# Side-chain swaps in a minibinder against Gordonia TetR

The target is the regulatory protein TetR from Gordonia.

Target sequence: MIRCAADLIARDGVAGTSIGDVLAAAGAARGSVYYYFPGGRSELMAEAVRHAGEEFGAELNRARRLPVVRAIGAIAAIWRSRLLVTDFAAGCPIAAGAQARGSDPEAAAAAEEVFLQWNHLLSARLREEDFDDRRAEELADSILSGIEGAVVLCRARRSVEPLDGMVAHLRELAGRRTASPSADRERPEASDDFGGDRAGDPSLG

Starting binder: DDDDEDIEAAAEEIDAGLSDEEKARKRKILKEIFDSNFKVFKKLFDARGLGGDDDEELEKELKKEFKRAANFARKLL

All structures and binding outcomes here are computed predictions, not experimental measurements.

## Candidate 1

Problem: Binder Asn37 touches target Ala77 and hydrogen-bonds to Arg80 and Ser81; binder Ala73 meets target Ser81, Arg82 and Val85. What follows from swapping Asn37 to Tyr and Ala73 to Glu?

Solution: The candidate is predicted to bind far more weakly and cannot be placed reliably. Either larger side chain may crowd the interface. The starting binder remains the working design.

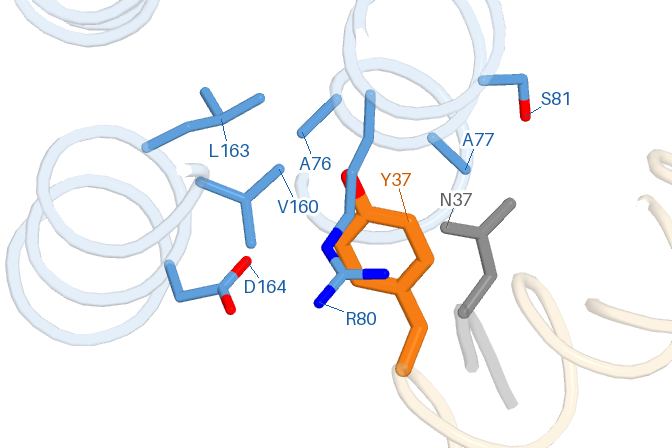
Asn37 to Tyr, overlaid on the earlier pose, with the old side chain gray, the new orange, and target residues including Ala77, Arg80 and Ser81 blue. Throughout, dashed lines are the polar contacts of just the one model drawn; the text counts only contacts that most of the models share.

## Candidate 2

Problem: Binder Leu44 contacts target Val167, Ala168 and Arg171, while binder Ala69 rests against target Ala77 and Ile78. How do Leu44 to Arg and Ala69 to Ile fare?

Solution: The predicted effect is strongly negative, and no dependable pose emerges. Repulsion from target Arg171 or crowding around the isoleucine could be responsible.

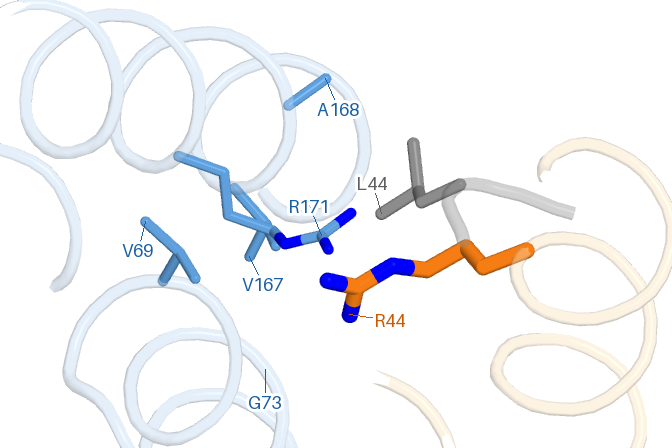
Leu44 to Arg, overlaid on the earlier pose, near target Val167, Ala168 and Arg171.

## Candidate 3

Problem: Binder Phe66 touches target Ala77, and binder Ala73 faces target Ser81, Arg82 and Val85. What do Phe66 to Met and Ala73 to Phe do?

Solution: They are predicted to impair binding severely, leaving the binder's placement uncertain. A ring may not fit where alanine sat, though the methionine could also contribute.

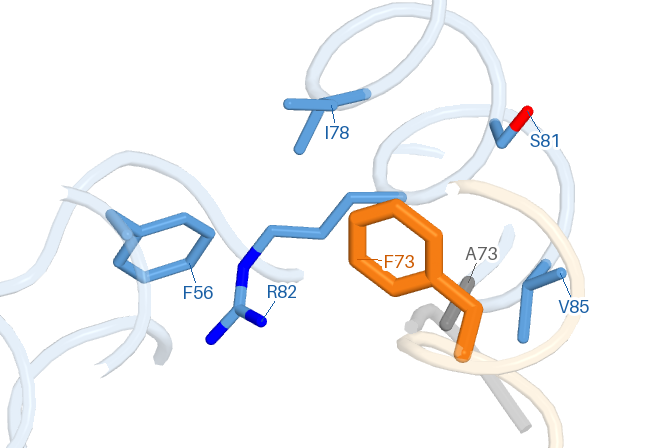
Ala73 to Phe beside target Ser81, Arg82 and Val85.

## Candidate 4

Problem: Binder Leu44 lies against target Val167, Ala168 and Arg171, with a backbone hydrogen bond to the arginine. What about Leu44 to Gln alone?

Solution: This candidate is predicted to bind more tightly and becomes the working design. Gln44 still touches target Ala168 and hydrogen-bonds to Arg171 and the Asp164 backbone. An amide both donates and accepts hydrogen bonds, which probably suits this polar patch.

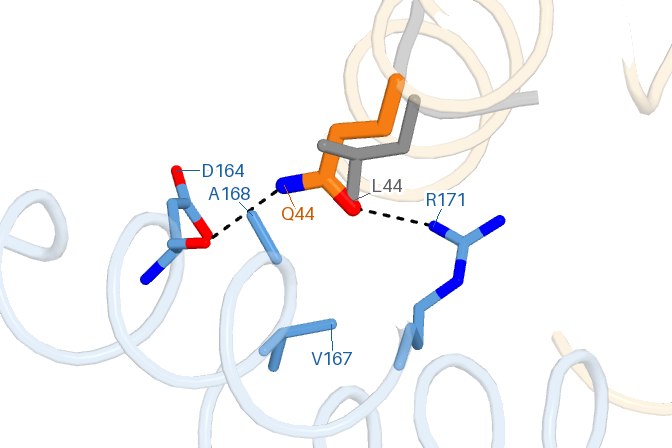
Leu44 to Gln with target Asp164, Ala168 and Arg171.

## Candidate 5

Problem: Binder Ser36 hydrogen-bonds to target Arg80, as binder Gln44 does to target Asp164 and Arg171. What results from Ser36 to Asp with Gln44 to Asp?

Solution: The modelled interaction gets stronger, and both swaps are kept. Asp36 forms a salt bridge with target Arg80, and Asp44 with target Arg171. Charge pairing likely helps, but neither swap can be credited alone.

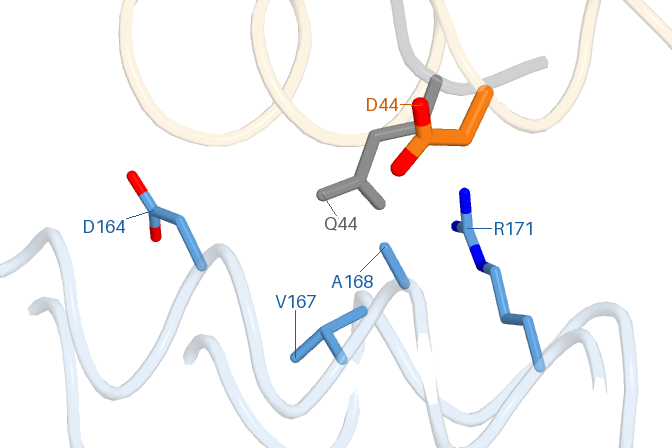
Gln44 to Asp near target Asp164, Ala168 and Arg171.

## Candidate 6

Problem: Binder Phe45 leans on target Arg70; binder Glu65 touches target Arg62 and Ala63 and salt-bridges Arg65. How do Phe45 to Asp and Glu65 to Leu affect binding?

Solution: The pair is predicted to improve binding and joins the working design. Asp45 bridges target Arg70 and Arg171, while Leu65 keeps target Arg62 and Ala63 and adds Leu66 and Ala74. The new salt bridges, the nonpolar packing or both may outweigh the lost bridge.

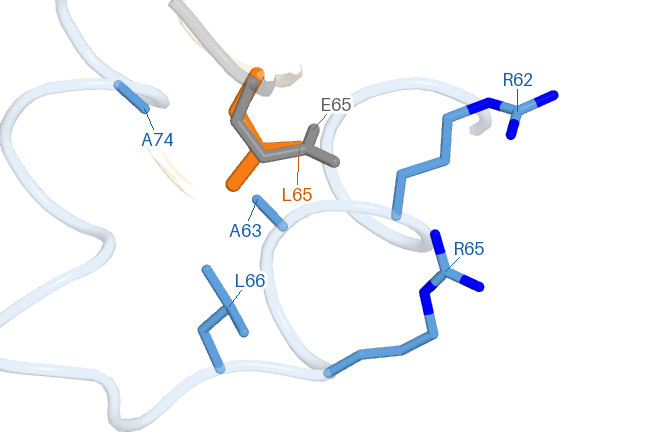
Glu65 to Leu among target Arg62, Ala63, Leu66 and Ala74.

## Candidate 7

Problem: Binder Leu62 contacts target Leu66 and Arg70; binder Phe72 spans target Glu55, Phe56, Glu59, Ile78 and Arg82. What happens with Leu62 to Tyr and Phe72 to Met?

Solution: Predicted binding is essentially unchanged, so neither is kept. Tyr62 adds a hydrogen bond to target Arg171, and Met72 loses target Arg82. The effects may cancel, or both may be small.

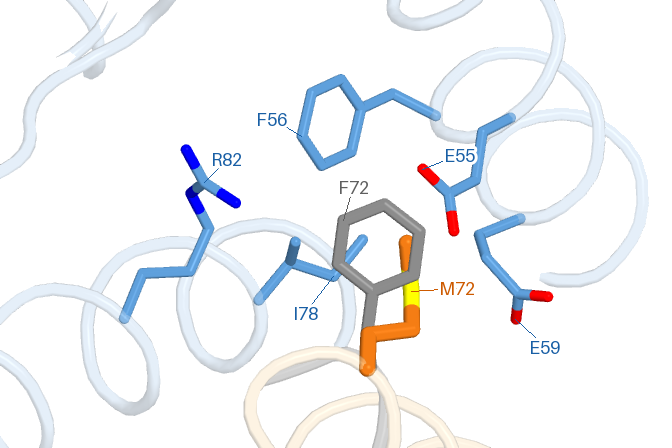
Phe72 to Met beside target Phe56, Ile78 and Arg82.

## Candidate 8

Problem: Binder Asp45 pairs with target Arg70 and Arg171, and binder Leu65 covers target Arg62, Ala63, Leu66 and Ala74. How do Asp45 to Arg and Leu65 to Trp fare?

Solution: This is expected to be a much weaker binder. Arg45 finds no lasting partner, whereas Trp65 keeps leucine's neighbours. Reversing the charge beside two arginines is the likelier cause, although tryptophan's bulk may matter.

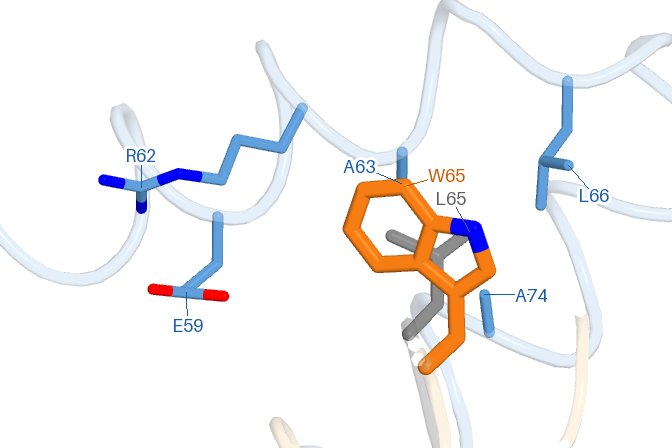
Leu65 to Trp with target Arg62, Leu66 and Ala74.

## Candidate 9

Problem: Binder Asp44 touches target Ala168 and salt-bridges Arg171. What does Asp44 to Arg do?

Solution: The predicted effect is roughly neutral, and Asp44 stays. Arg44 contacts target Asp164 and Ala168 and hydrogen-bonds to the Asp164 backbone, perhaps offsetting the lost bridge. This tolerance casts suspicion on the isoleucine in candidate 2, though the surrounding binder differs.

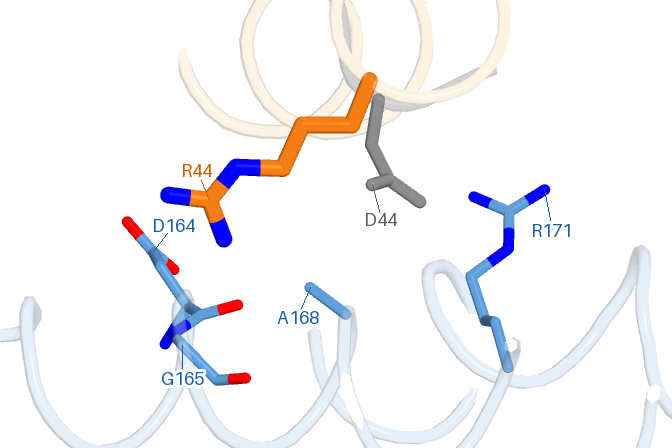
Asp44 to Arg near target Asp164, Ala168 and Arg171.

## Candidate 10

Problem: Binder Phe72 reaches target Glu55, Phe56, Glu59, Ile78 and Arg82; binder Ala73 meets target Ser81, Arg82 and Val85. What follows Phe72 to Trp plus Ala73 to Trp?

Solution: The modelled interaction gets far weaker. Trp72 retains only target Glu55 and Phe56, and Trp73 loses target Arg82. Distant contacts also shift, suggesting that the added bulk displaces the helix.

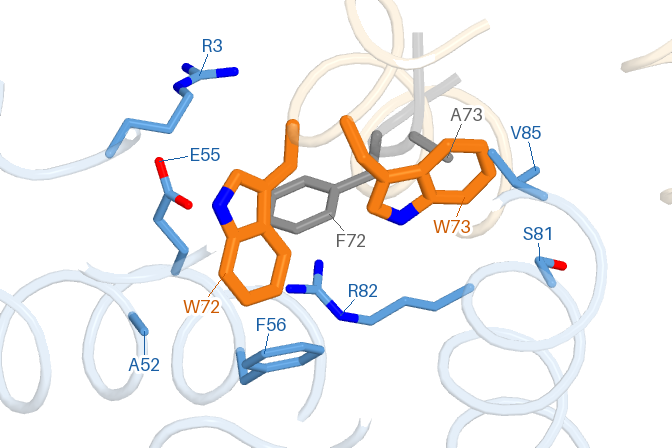
Phe72 to Trp and Ala73 to Trp, with the old binder overlaid on the new pose, near target Glu55, Phe56, Ser81 and Val85.

## Candidate 11

Problem: Binder Asn37 hydrogen-bonds to target Arg80 and Ser81, and binder Leu76 touches target Asp7, Arg82 and Thr86. What about Asn37 to Leu with Leu76 to Gln?

Solution: Binding is predicted to be far weaker, with no trustworthy arrangement to inspect. Leucine's side chain cannot hydrogen-bond, and glutamine may pack less well at position 76; either could matter.

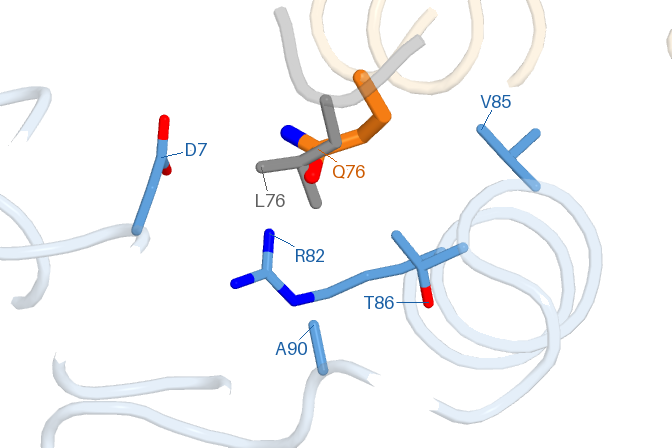
Leu76 to Gln beside target Asp7, Arg82 and Thr86.

## Candidate 12

Problem: Binder Glu13, in the first helix, has no persistent target contact. Does Glu13 to Pro matter?

Solution: The modelled interaction stays about level, and the swap is not adopted. Pro13 likewise has no regular partner. Proline usually disrupts helices, but this position apparently contributes little to the interface.

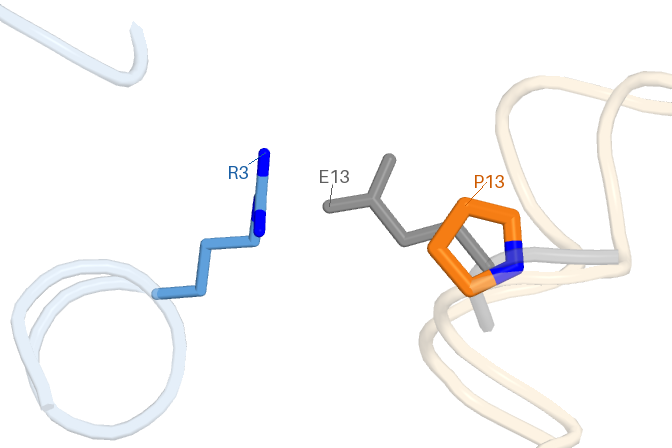
Glu13 to Pro with target Arg3.

## Candidate 13

Problem: Binder Ile33, in the second helix, rests on target Ser81 and Val85. How does Ile33 to Lys fare?

Solution: It is predicted to impair binding greatly. Lys33 touches target Leu84 and Val85 but leaves Ser81, which also loses its hydrogen bond with binder Ala69's backbone. A charged side chain probably suits this largely nonpolar patch poorly.

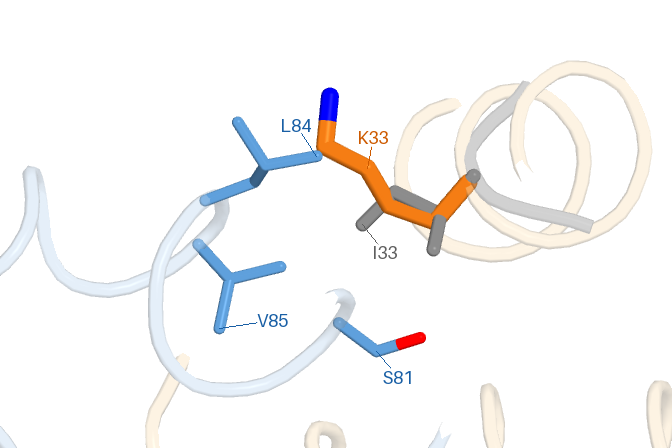
Ile33 to Lys against target Ser81, Leu84 and Val85.

## Candidate 14

Problem: Binder Ala69 sits against target Ala77 and Ile78, its backbone hydrogen-bonded to Ser81. What does Ala69 to Glu do?

Solution: The predicted effect is large and negative. Glu69 keeps target Ile78, loses Ala77 and Ser81, and approaches the similarly charged Glu59. Both size and repulsion plausibly count against it.

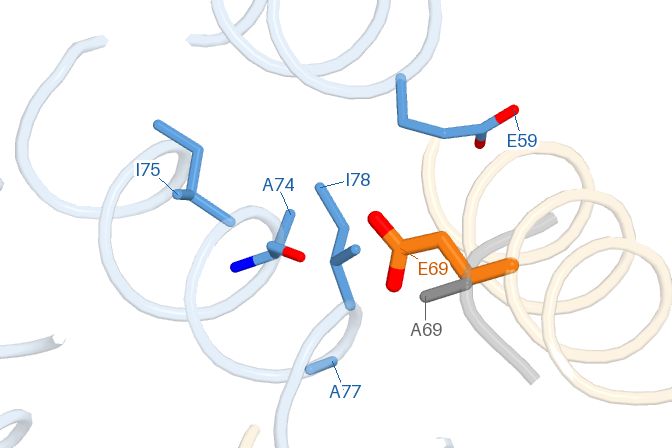
Ala69 to Glu near target Glu59, Ala77 and Ile78.

## Candidate 15

Problem: Binder Asn37 engages target Ala77, Arg80 and Ser81; binder Asp44 engages target Ala168 and Arg171. What results from Asn37 to Ser and Asp44 to Gln?

Solution: The candidate is expected to be a weaker binder. Ser37 holds only target Arg80, while Gln44 hydrogen-bonds to target Arg171 and the Asp164 backbone. Given position 44's tolerance, shortening residue 37 seems the likelier cause, but it is not isolated.

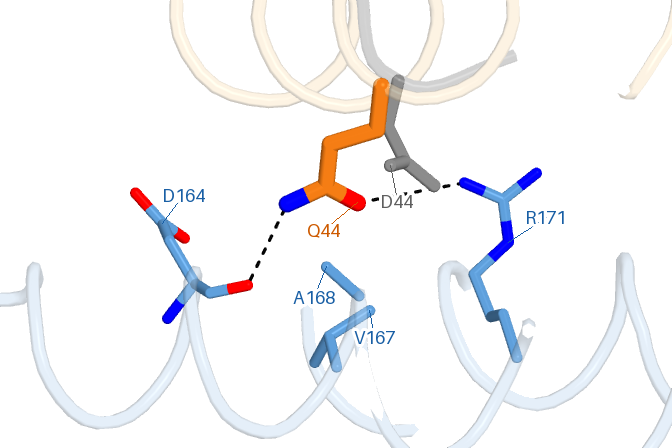
Asp44 to Gln with target Asp164, Ala168 and Arg171.

## Candidate 16

Problem: Binder Asp6 salt-bridges target Arg62, and binder Ala69 contacts target Ala77, Ile78 and Ser81. How do Asp6 to Trp and Ala69 to Val fare?

Solution: The candidate is predicted to bind more weakly. Trp6 makes no lasting contact, and Val69 keeps its packing but loses the backbone hydrogen bond to target Ser81. Either loss could explain the decline.

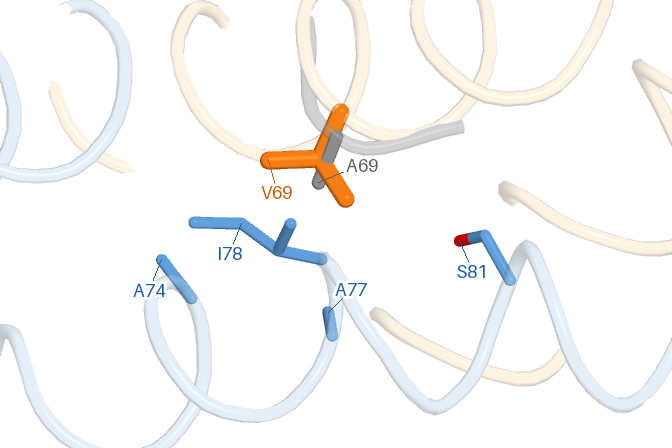
Ala69 to Val beside target Ala77, Ile78 and Ser81.

## What the target wants

Candidate 6 is best overall and is predicted to bind far more tightly than the start. It carries Ser36 to Asp, Leu44 to Asp, Phe45 to Asp and Glu65 to Leu.

Final binder: DDDDEDIEAAAEEIDAGLSDEEKARKRKILKEIFDDNFKVFKKDDDARGLGGDDDEELEKELKKLFKRAANFARKLL

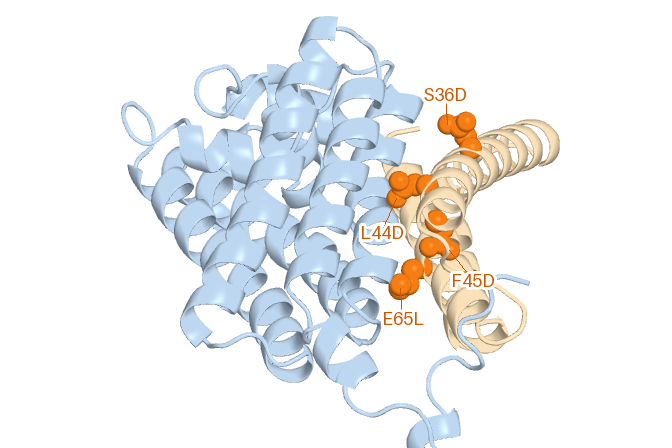
The final complex, with the target pale blue, the binder pale orange and side chains differing from the start as orange spheres.

The binder's second and third helices carry most of the interface. On the second, the predictions favor aspartates at 36 and 45, facing target Arg80, Arg70 and Arg171, although each arrived with another swap. They also favor hydrophobic Ile33, hydrogen-bonding Asn37 and a polar residue at 44, where either charge is tolerated.

On the third helix, they favor nonpolar side chains at 65, 72 and 76, and small ones at 69 and 73, close against the target helix bearing Ala77, Ser81 and Val85. Every candidate enlarging either binder alanine is predicted to bind more weakly, though only Ala69 to Glu was tested alone. The predictions therefore argue against bulk at those two binder positions, lysine at 33 and, less certainly, positive charge at 45.